# Substitutions in a minibinder against a phage major tail tube protein

The target was a phage major tail tube protein from Sporomusaceae, or possibly one domain of it.

Target sequence: MAKNEIPELLQDFRVYESGSSDVKGIVDAQLPSLEALTETVKGAGIGGEYDAPVTGHYKSMTLGLKYRTITDFLLGLSAPKVHELELRGGIQSQDGASGTIRTIPVRVATRCRPKKTDPGKFEVGAGSDASNEFEVTYLKITLDGADKIEIDKINYICVIDGVDYLAELREAIM

Starting minibinder: NLKKKLIKLQIKLAKQKFKFNAKFNKKQIKKVEKRIKKNKGDKKILKLIIKHLEEEIEEEKEDMEEQVKELEKKL

Predicted starting complex, target first:
């Protein structure tokens, strides 16, 4: 995203399973929060204890998908296996110099496992508000064709804006 | 009836999801324990990772048990 671009809103998005299979019926997606693991630090020179974040290591990462109603896609994503899900969207953006509007592509790639499936309500004339909740072990976010975040909890990868925060750990545990 | 059969299926699926996820996390714990035993890497960080994975299993168990209890009330 260019330095003088002004992002305004998410225009639309779609979810794909295994790179090409469009998951239909999704109305909302909740991206994972990134919360660091912490270590309690105690020492003679410290007037108490504090929680220090452990660089490049994160707590549970959760992806949520909401559906208008129960679908075959909701039920298929409930299967107890690793799913590869990619969210593809566009952000409406204004060029600060020219005022021109363009769409900035956003990609969120995940490998995840289902934790909870809620088929929602059976109400005549209303949507069921069904949902899936997944545990995420791989997360990559690409903005305007550039990889911004890549986290792999299994293979000890944490790359943020091109900086590899776990390279030394990976070399030490090999 | 059909409503009760659906609830029983939801209970079965909730237990199957927990079982799969717990097995996955236990395999990761074993890999980390093996690295600690071989004196590879930072043992303090590796032990913290194990602690987090064990907490994840316990939290998911509690969540699954709560979900099952709520579903059983509907039978």
């Amino acid at each position: 995203m260019a330095k003088n671009e002004i992002p305004e809103l998410l225009q639309d998005f779609r979810v794909y399973e295994s790179g090409s299979s469009d998951v239909k019926g999704i109305v909302d997606a909740q991206l994972p929060s990134l919360e660091a693991l912490t270590e309690t630090v105690k020492g003679a020179g410290i007037g108490g204890e504090y929680d220090a974040p452990v660089t490049g290591h994160y707590k549970s990462m959760t992806l949520g998908l909401k559906y208008r109603t129960i679908t075959d896609f909701l039920l298929g994503l409930s299967a107890p296996k690793v799913h590869e899900l990619e969210l593809r969207g566009g952000i409406q953006s204004q060029d600060g110099a020219s005022g021109t509007i363009r769409t900035i592509p956003v990609r969120v790639a995940t490998r995840c496992r289902p934790k909870k499936t809620d088929p929602g309500k059976f109400e005549v004339g209303a949507g069921s508000d069904a949902s899936n909740e997944f545990e995420v072990t791989y997360l990559k976010i690409t903005l305007d064709g550039a990889d911004k975040i890549e986290i792999d909890k299994i293979n000890y990868i944490c790359v943020i804006d091109g900086v590899d925060y776990l390279a030394e750990l990976r070399e030490a545990i090999m | 009836n059909l409503k009760k059969k659906l609830i029983k299926l939801q209970i079965k699926l909730a237990k199957q999801k927990f079982k799969f996820n717990a097995k996955f996390n236990k395999k990761q714990i074993k890999k980390v324990e093996k690295r600690i035993k071989k004196n590879k890497g930072d043992k303090k960080i590796l032990k913290l990772i194990i602690k987090h994975l064990e907490e994840e299993i316990e939290e998911e168990k509690e969540d699954m048990e709560e979900q099952v209890k709520e579903l059983e009330k509907k039978l």

All structures and binding outcomes described here were computed rather than measured.

## The start of helix 1

In the first step, predicted affinity following Gln10→Met in the binder turned out much higher. Gln10 had only grazed target Pro119, whereas methionine packed against it, probably because a flexible nonpolar chain suits the proline ring. Elsewhere, binder Lys3 gained contact with target Phe122, and binder Gln67 with target Lys116 and the Thr117 backbone. This variant became the reference, the design against which new substitutions were compared.

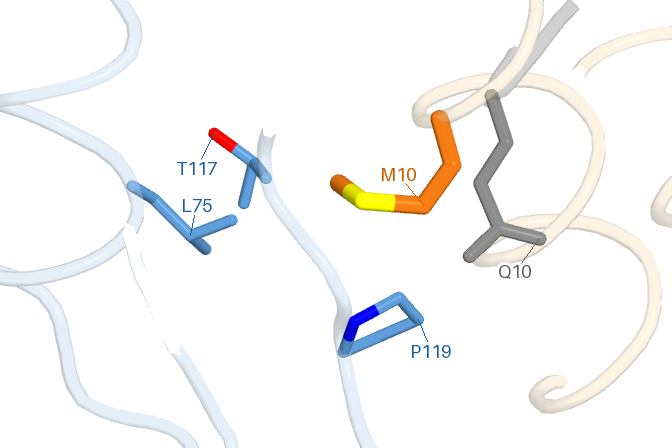
Gln10→Met beside target Leu75, Thr117 and Pro119, with the old side chain gray, the new one orange and target residues blue. Throughout, dashed lines are the polar contacts of just the one model drawn; a bond that most other predictions lack is treated as absent in the text.

With Leu6→Gln applied, modelled binding was reduced. Leucine had rested against target Phe122, which glutamine scarcely reached. A polar amide was presumably a poorer partner for the aromatic ring, and Leu6 stayed.

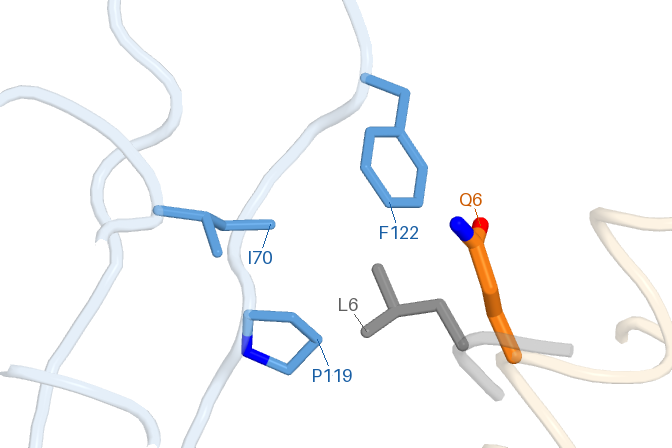
Leu6→Gln beside target Ile70, Pro119 and Phe122.

## The middle of helix 1 and its neighbours on helix 2

A variant combining Phe20→Met and Gln67→Gly was predicted to bind much worse than the reference. Methionine kept the phenylalanine's contacts with target Pro80, Lys81 and Arg113 and added Pro114, while glycine lost the packing against target Lys116 and the hydrogen bond to the Thr117 backbone. Glycine also tends to destabilize helices, but the two effects could not be separated. Neither substitution was kept.

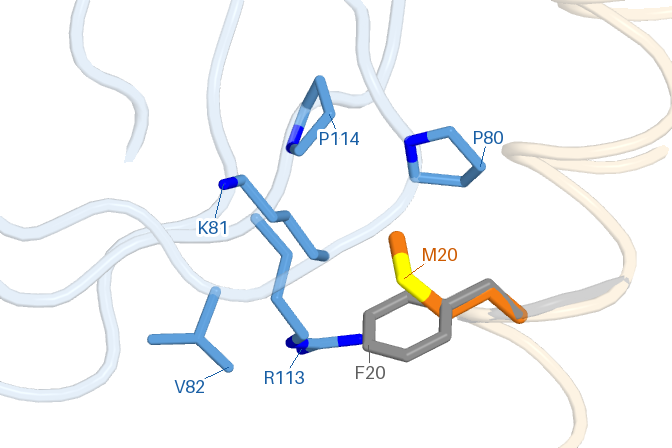
Phe20→Met beside target Pro80, Lys81, Val82, Arg113 and Pro114.

Gln16→Arg had no appreciable effect on predicted binding and was not adopted. Both side chains merely brushed target Pro80, suggesting a peripheral position.

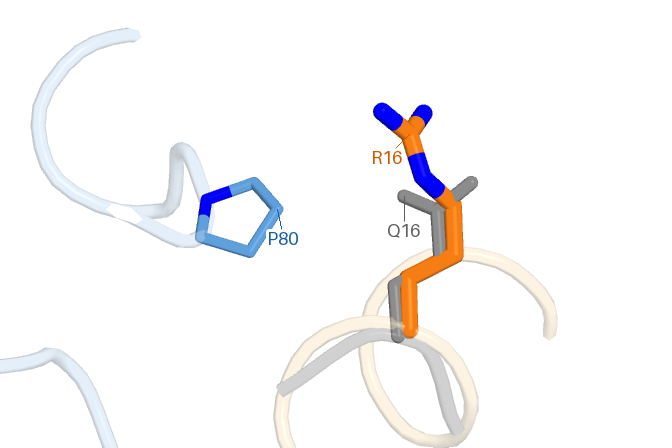
Gln16→Arg beside target Pro80.

According to the prediction, Phe24→Tyr made the binder worse at holding the target. Both rings lay against target Arg113 and Ile154, so the contacts did not explain the loss. The added hydroxyl may have been costly to bury without a partner. Phe24 remained.

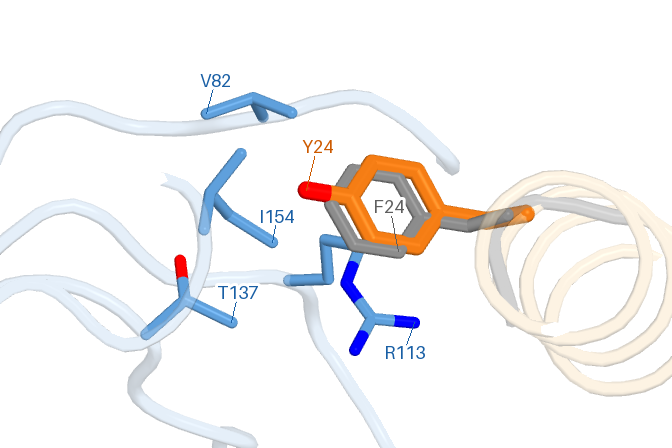
Phe24→Tyr beside target Val82, Arg113, Thr137 and Ile154.

## Helix 2, the connecting loop and the ring at position 24

The computed outcome for Leu48→Ile was essentially neutral. Leucine had lightly touched target Thr38, Glu39 and Val54, and isoleucine settled against Glu39. Either branched hydrophobic chain apparently served, and the reference stood.

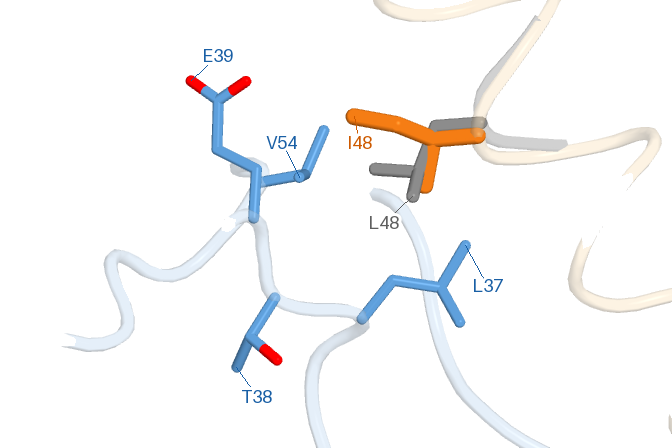
Leu48→Ile beside target Leu37, Thr38, Glu39 and Val54.

Predicted affinity following Asn39→His and His52→Asn together turned out higher. In the binder's loop, Asn39 had lacked a stable partner, whereas histidine reached target Ile173. Asn52 preserved the contact with target Leu37, and binder Leu48 now packed against target Glu39. The new ring contact was a plausible contributor, although neither substitution was tested alone. Both entered the reference.

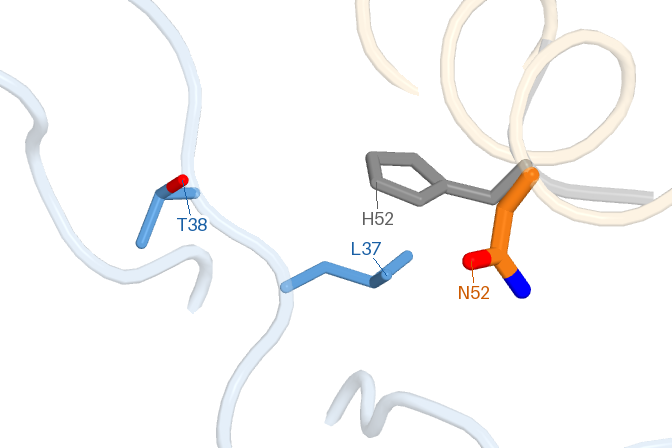
His52→Asn beside target Leu37 and Thr38.

With Phe24→Tyr and Leu48→Asn applied, modelled binding was greatly reduced. No reliable bound arrangement emerged, so the new contacts could not be assessed. Phe24 had lain against target Arg113 and Ile154, and Leu48 against target Leu37 and Glu39. Tyrosine had already been unfavorable alone, and a small polar residue at position 48 may have compounded the loss. The pair was discarded.

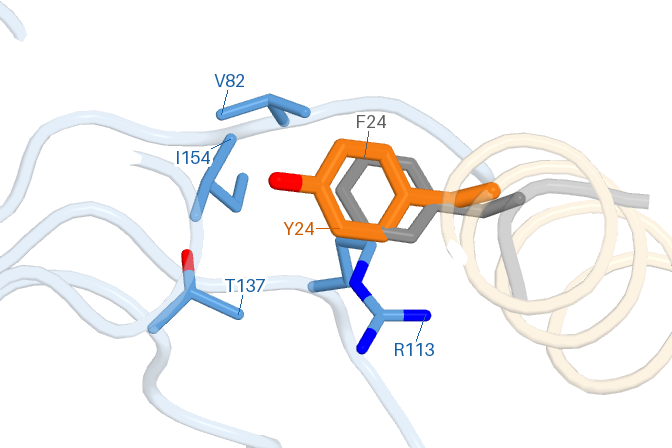
Phe24→Tyr, with the variant superimposed on the reference pose, beside target Val82, Arg113, Thr137 and Ile154.

The Glu56→Met variant was judged equivalent to the reference in predicted binding and was set aside. Methionine replaced a like-charge approach to target Glu135 with packing, but binder Leu48 lost contact with target Glu39. The repulsion may have been mild, or its relief offset.

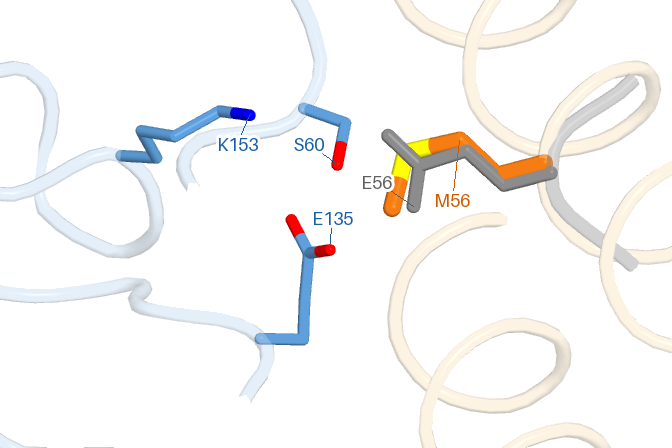
Glu56→Met beside target Ser60, Glu135 and Lys153.

Leu48→Ala was unfavorable for predicted binding. Leucine had packed against target Leu37 and Glu39, while alanine only skimmed Leu37 and Thr38. Binder Glu56 gained a salt bridge to target Lys153, and binder Lys17 lost contact with target Lys116. Given the tolerance of isoleucine, position 48 appeared to need nonpolar bulk, and leucine was retained.

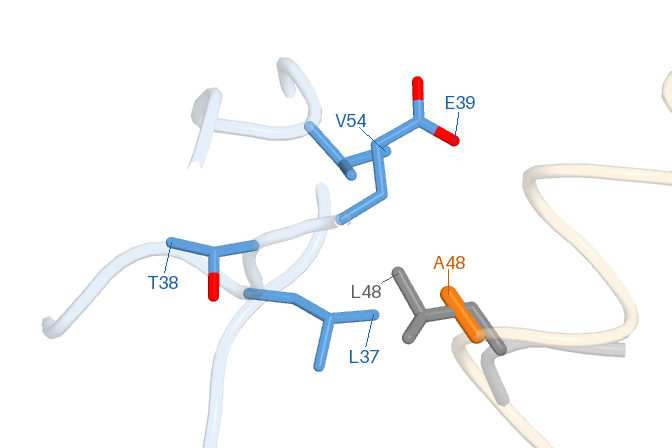
Leu48→Ala beside target Leu37, Thr38, Glu39 and Val54.

## The patch around target Tyr156 and Ile173

According to the prediction, Arg35→Tyr with Leu71→Ile left the binder no better or worse at holding the target. Tyrosine preserved packing against target Tyr156 and Ile173 but lacked arginine's hydrogen bond to Tyr156. Ile71 gave up a marginal contact with target Pro119. Neither lost interaction seemed essential, and the reference was unchanged.

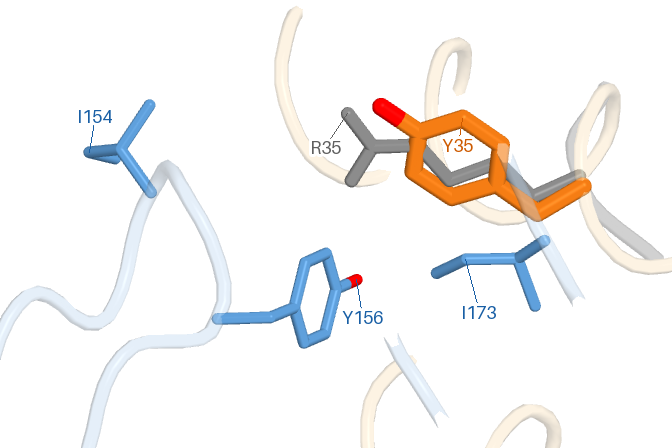
Arg35→Tyr beside target Ile154, Tyr156 and Ile173.

Leu46→Met registered no clear change in computed affinity and was not carried forward. Faint contacts with target Tyr156 and Ile173 gave way to packing against target Leu169, apparently an even exchange of hydrophobic surface.

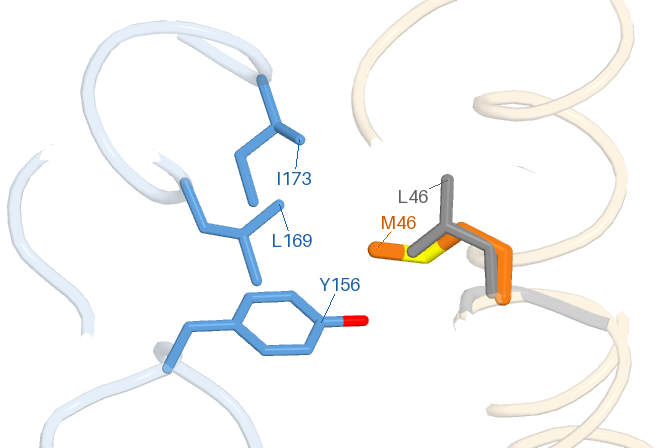
Leu46→Met beside target Tyr156, Leu169 and Ile173.

## Helix 1 along the target's strands

Predicted affinity following Asn21→Glu turned out much lower, and the complex could not be modelled with confidence. Asparagine had hydrogen-bonded to target Arg113 and the Pro114 backbone. Glutamate might have seemed a natural partner for arginine, but it is longer and cannot donate a hydrogen bond to a backbone carbonyl, which may explain the loss. Asn21 stayed.

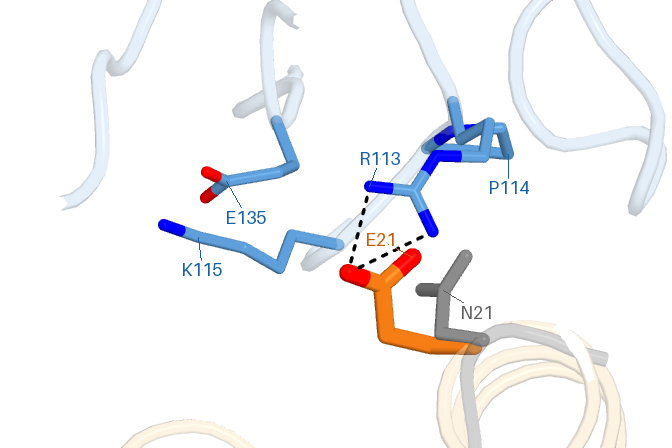
Asn21→Glu beside target Arg113, Pro114, Lys115 and Glu135.

With Leu13→Ser and Arg35→Trp applied, modelled binding was maintained. Serine, like leucine, only grazed target Ser78. Tryptophan behaved like the earlier tyrosine, covering target Tyr156 and Ile173 without the hydrogen bond. Position 35 thus seemed to accept several large side chains, though it was never varied alone. The pair was not adopted.

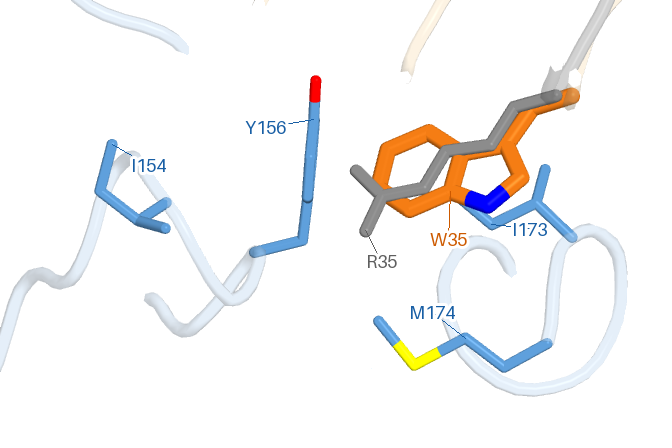
Arg35→Trp beside target Ile154, Tyr156, Ile173 and Met174.

The Phe20→Val variant was predicted to bind much worse than the reference. Valine reached target Pro80 but no longer Lys81 or Arg113, and new contacts elsewhere on helix 1 did not compensate. It was probably too short to span this surface, and it also suits helices poorly. Phe20 was retained.

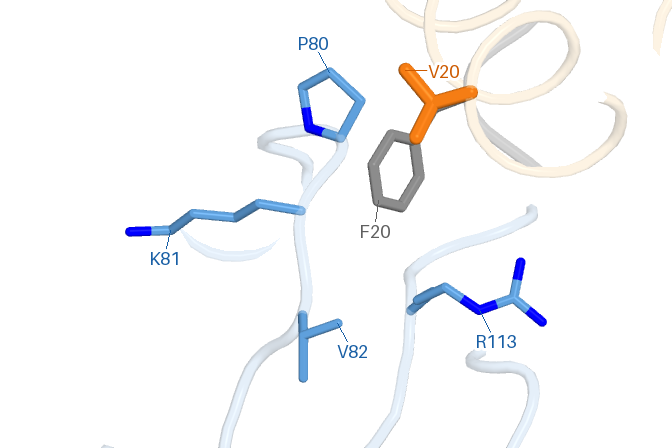
Phe20→Val beside target Pro80, Lys81, Val82 and Arg113.

Lys17→Gln was favorable for predicted binding. Lysine had packed against target Pro114, Lys115 and Lys116 and hydrogen-bonded to Thr117. Glutamine kept the Pro114 and Thr117 interactions and added hydrogen bonds to the backbones of target Ser78 and Lys116. Its amide, able both to donate and to accept, plausibly fitted better while removing a positive charge beside the target's lysines. This variant became the reference.

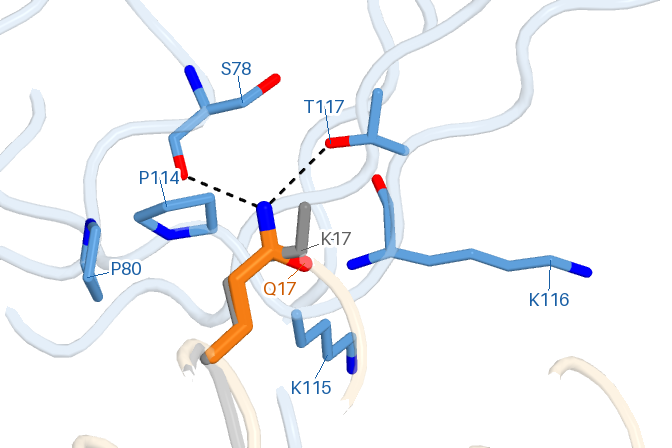
Lys17→Gln beside target Ser78, Pro80, Pro114, Lys115, Lys116 and Thr117.

## The start of helix 2

According to the prediction, Lys44→Tyr made little difference to the binder's hold on the target. Tyrosine kept the packing against target Glu39 but lost the salt bridge, suggesting that this charge pair was dispensable. Lys44 remained.

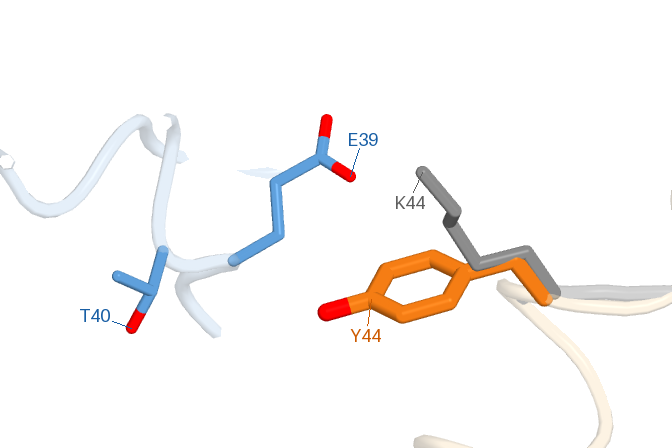
Lys44→Tyr beside target Glu39 and Thr40.

## What the predictions favored

The best design carried Gln10→Met, Lys17→Gln, Asn39→His and His52→Asn. Its interface was confidently modelled, and it was predicted to bind much better than the starting design.

Final minibinder: NLKKKLIKLMIKLAKQQFKFNAKFNKKQIKKVEKRIKKHKGDKKILKLIIKNLEEEIEEEKEDMEEQVKELEKKL

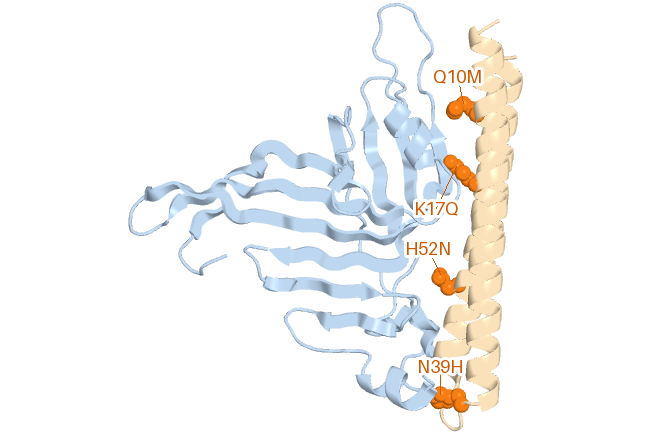
The final complex, with the target pale blue, the binder pale orange and side chains differing from the start shown as orange spheres.

Binder helix 1 appeared to carry most of the interface. The predictions favored nonpolar Leu6 and Met10 against target Phe122 and Pro119, and neutral amides, Gln17 and Asn21, to hydrogen-bond with the target strand from Arg113 to Thr117. They also favored phenylalanine at position 20, over target Pro80, Lys81 and Arg113, and at position 24, against target Arg113 and Ile154. On helix 2, position 48 called for a bulky hydrophobic residue near target Leu37 and Glu39, while His39 in the loop and Asn52 were supported only as a pair.

Binder positions 16, 44, 46 and 56 tolerated the substitutions tried, as did 13, 35 and 71 in combination. The predictions argued against glutamine at 6, valine at 20, glutamate at 21, tyrosine at 24, alanine at 48, and the pairing of Met20 with Gly67. Overall, they favored well-filled nonpolar contacts and amides matched to the target backbone over additional charge.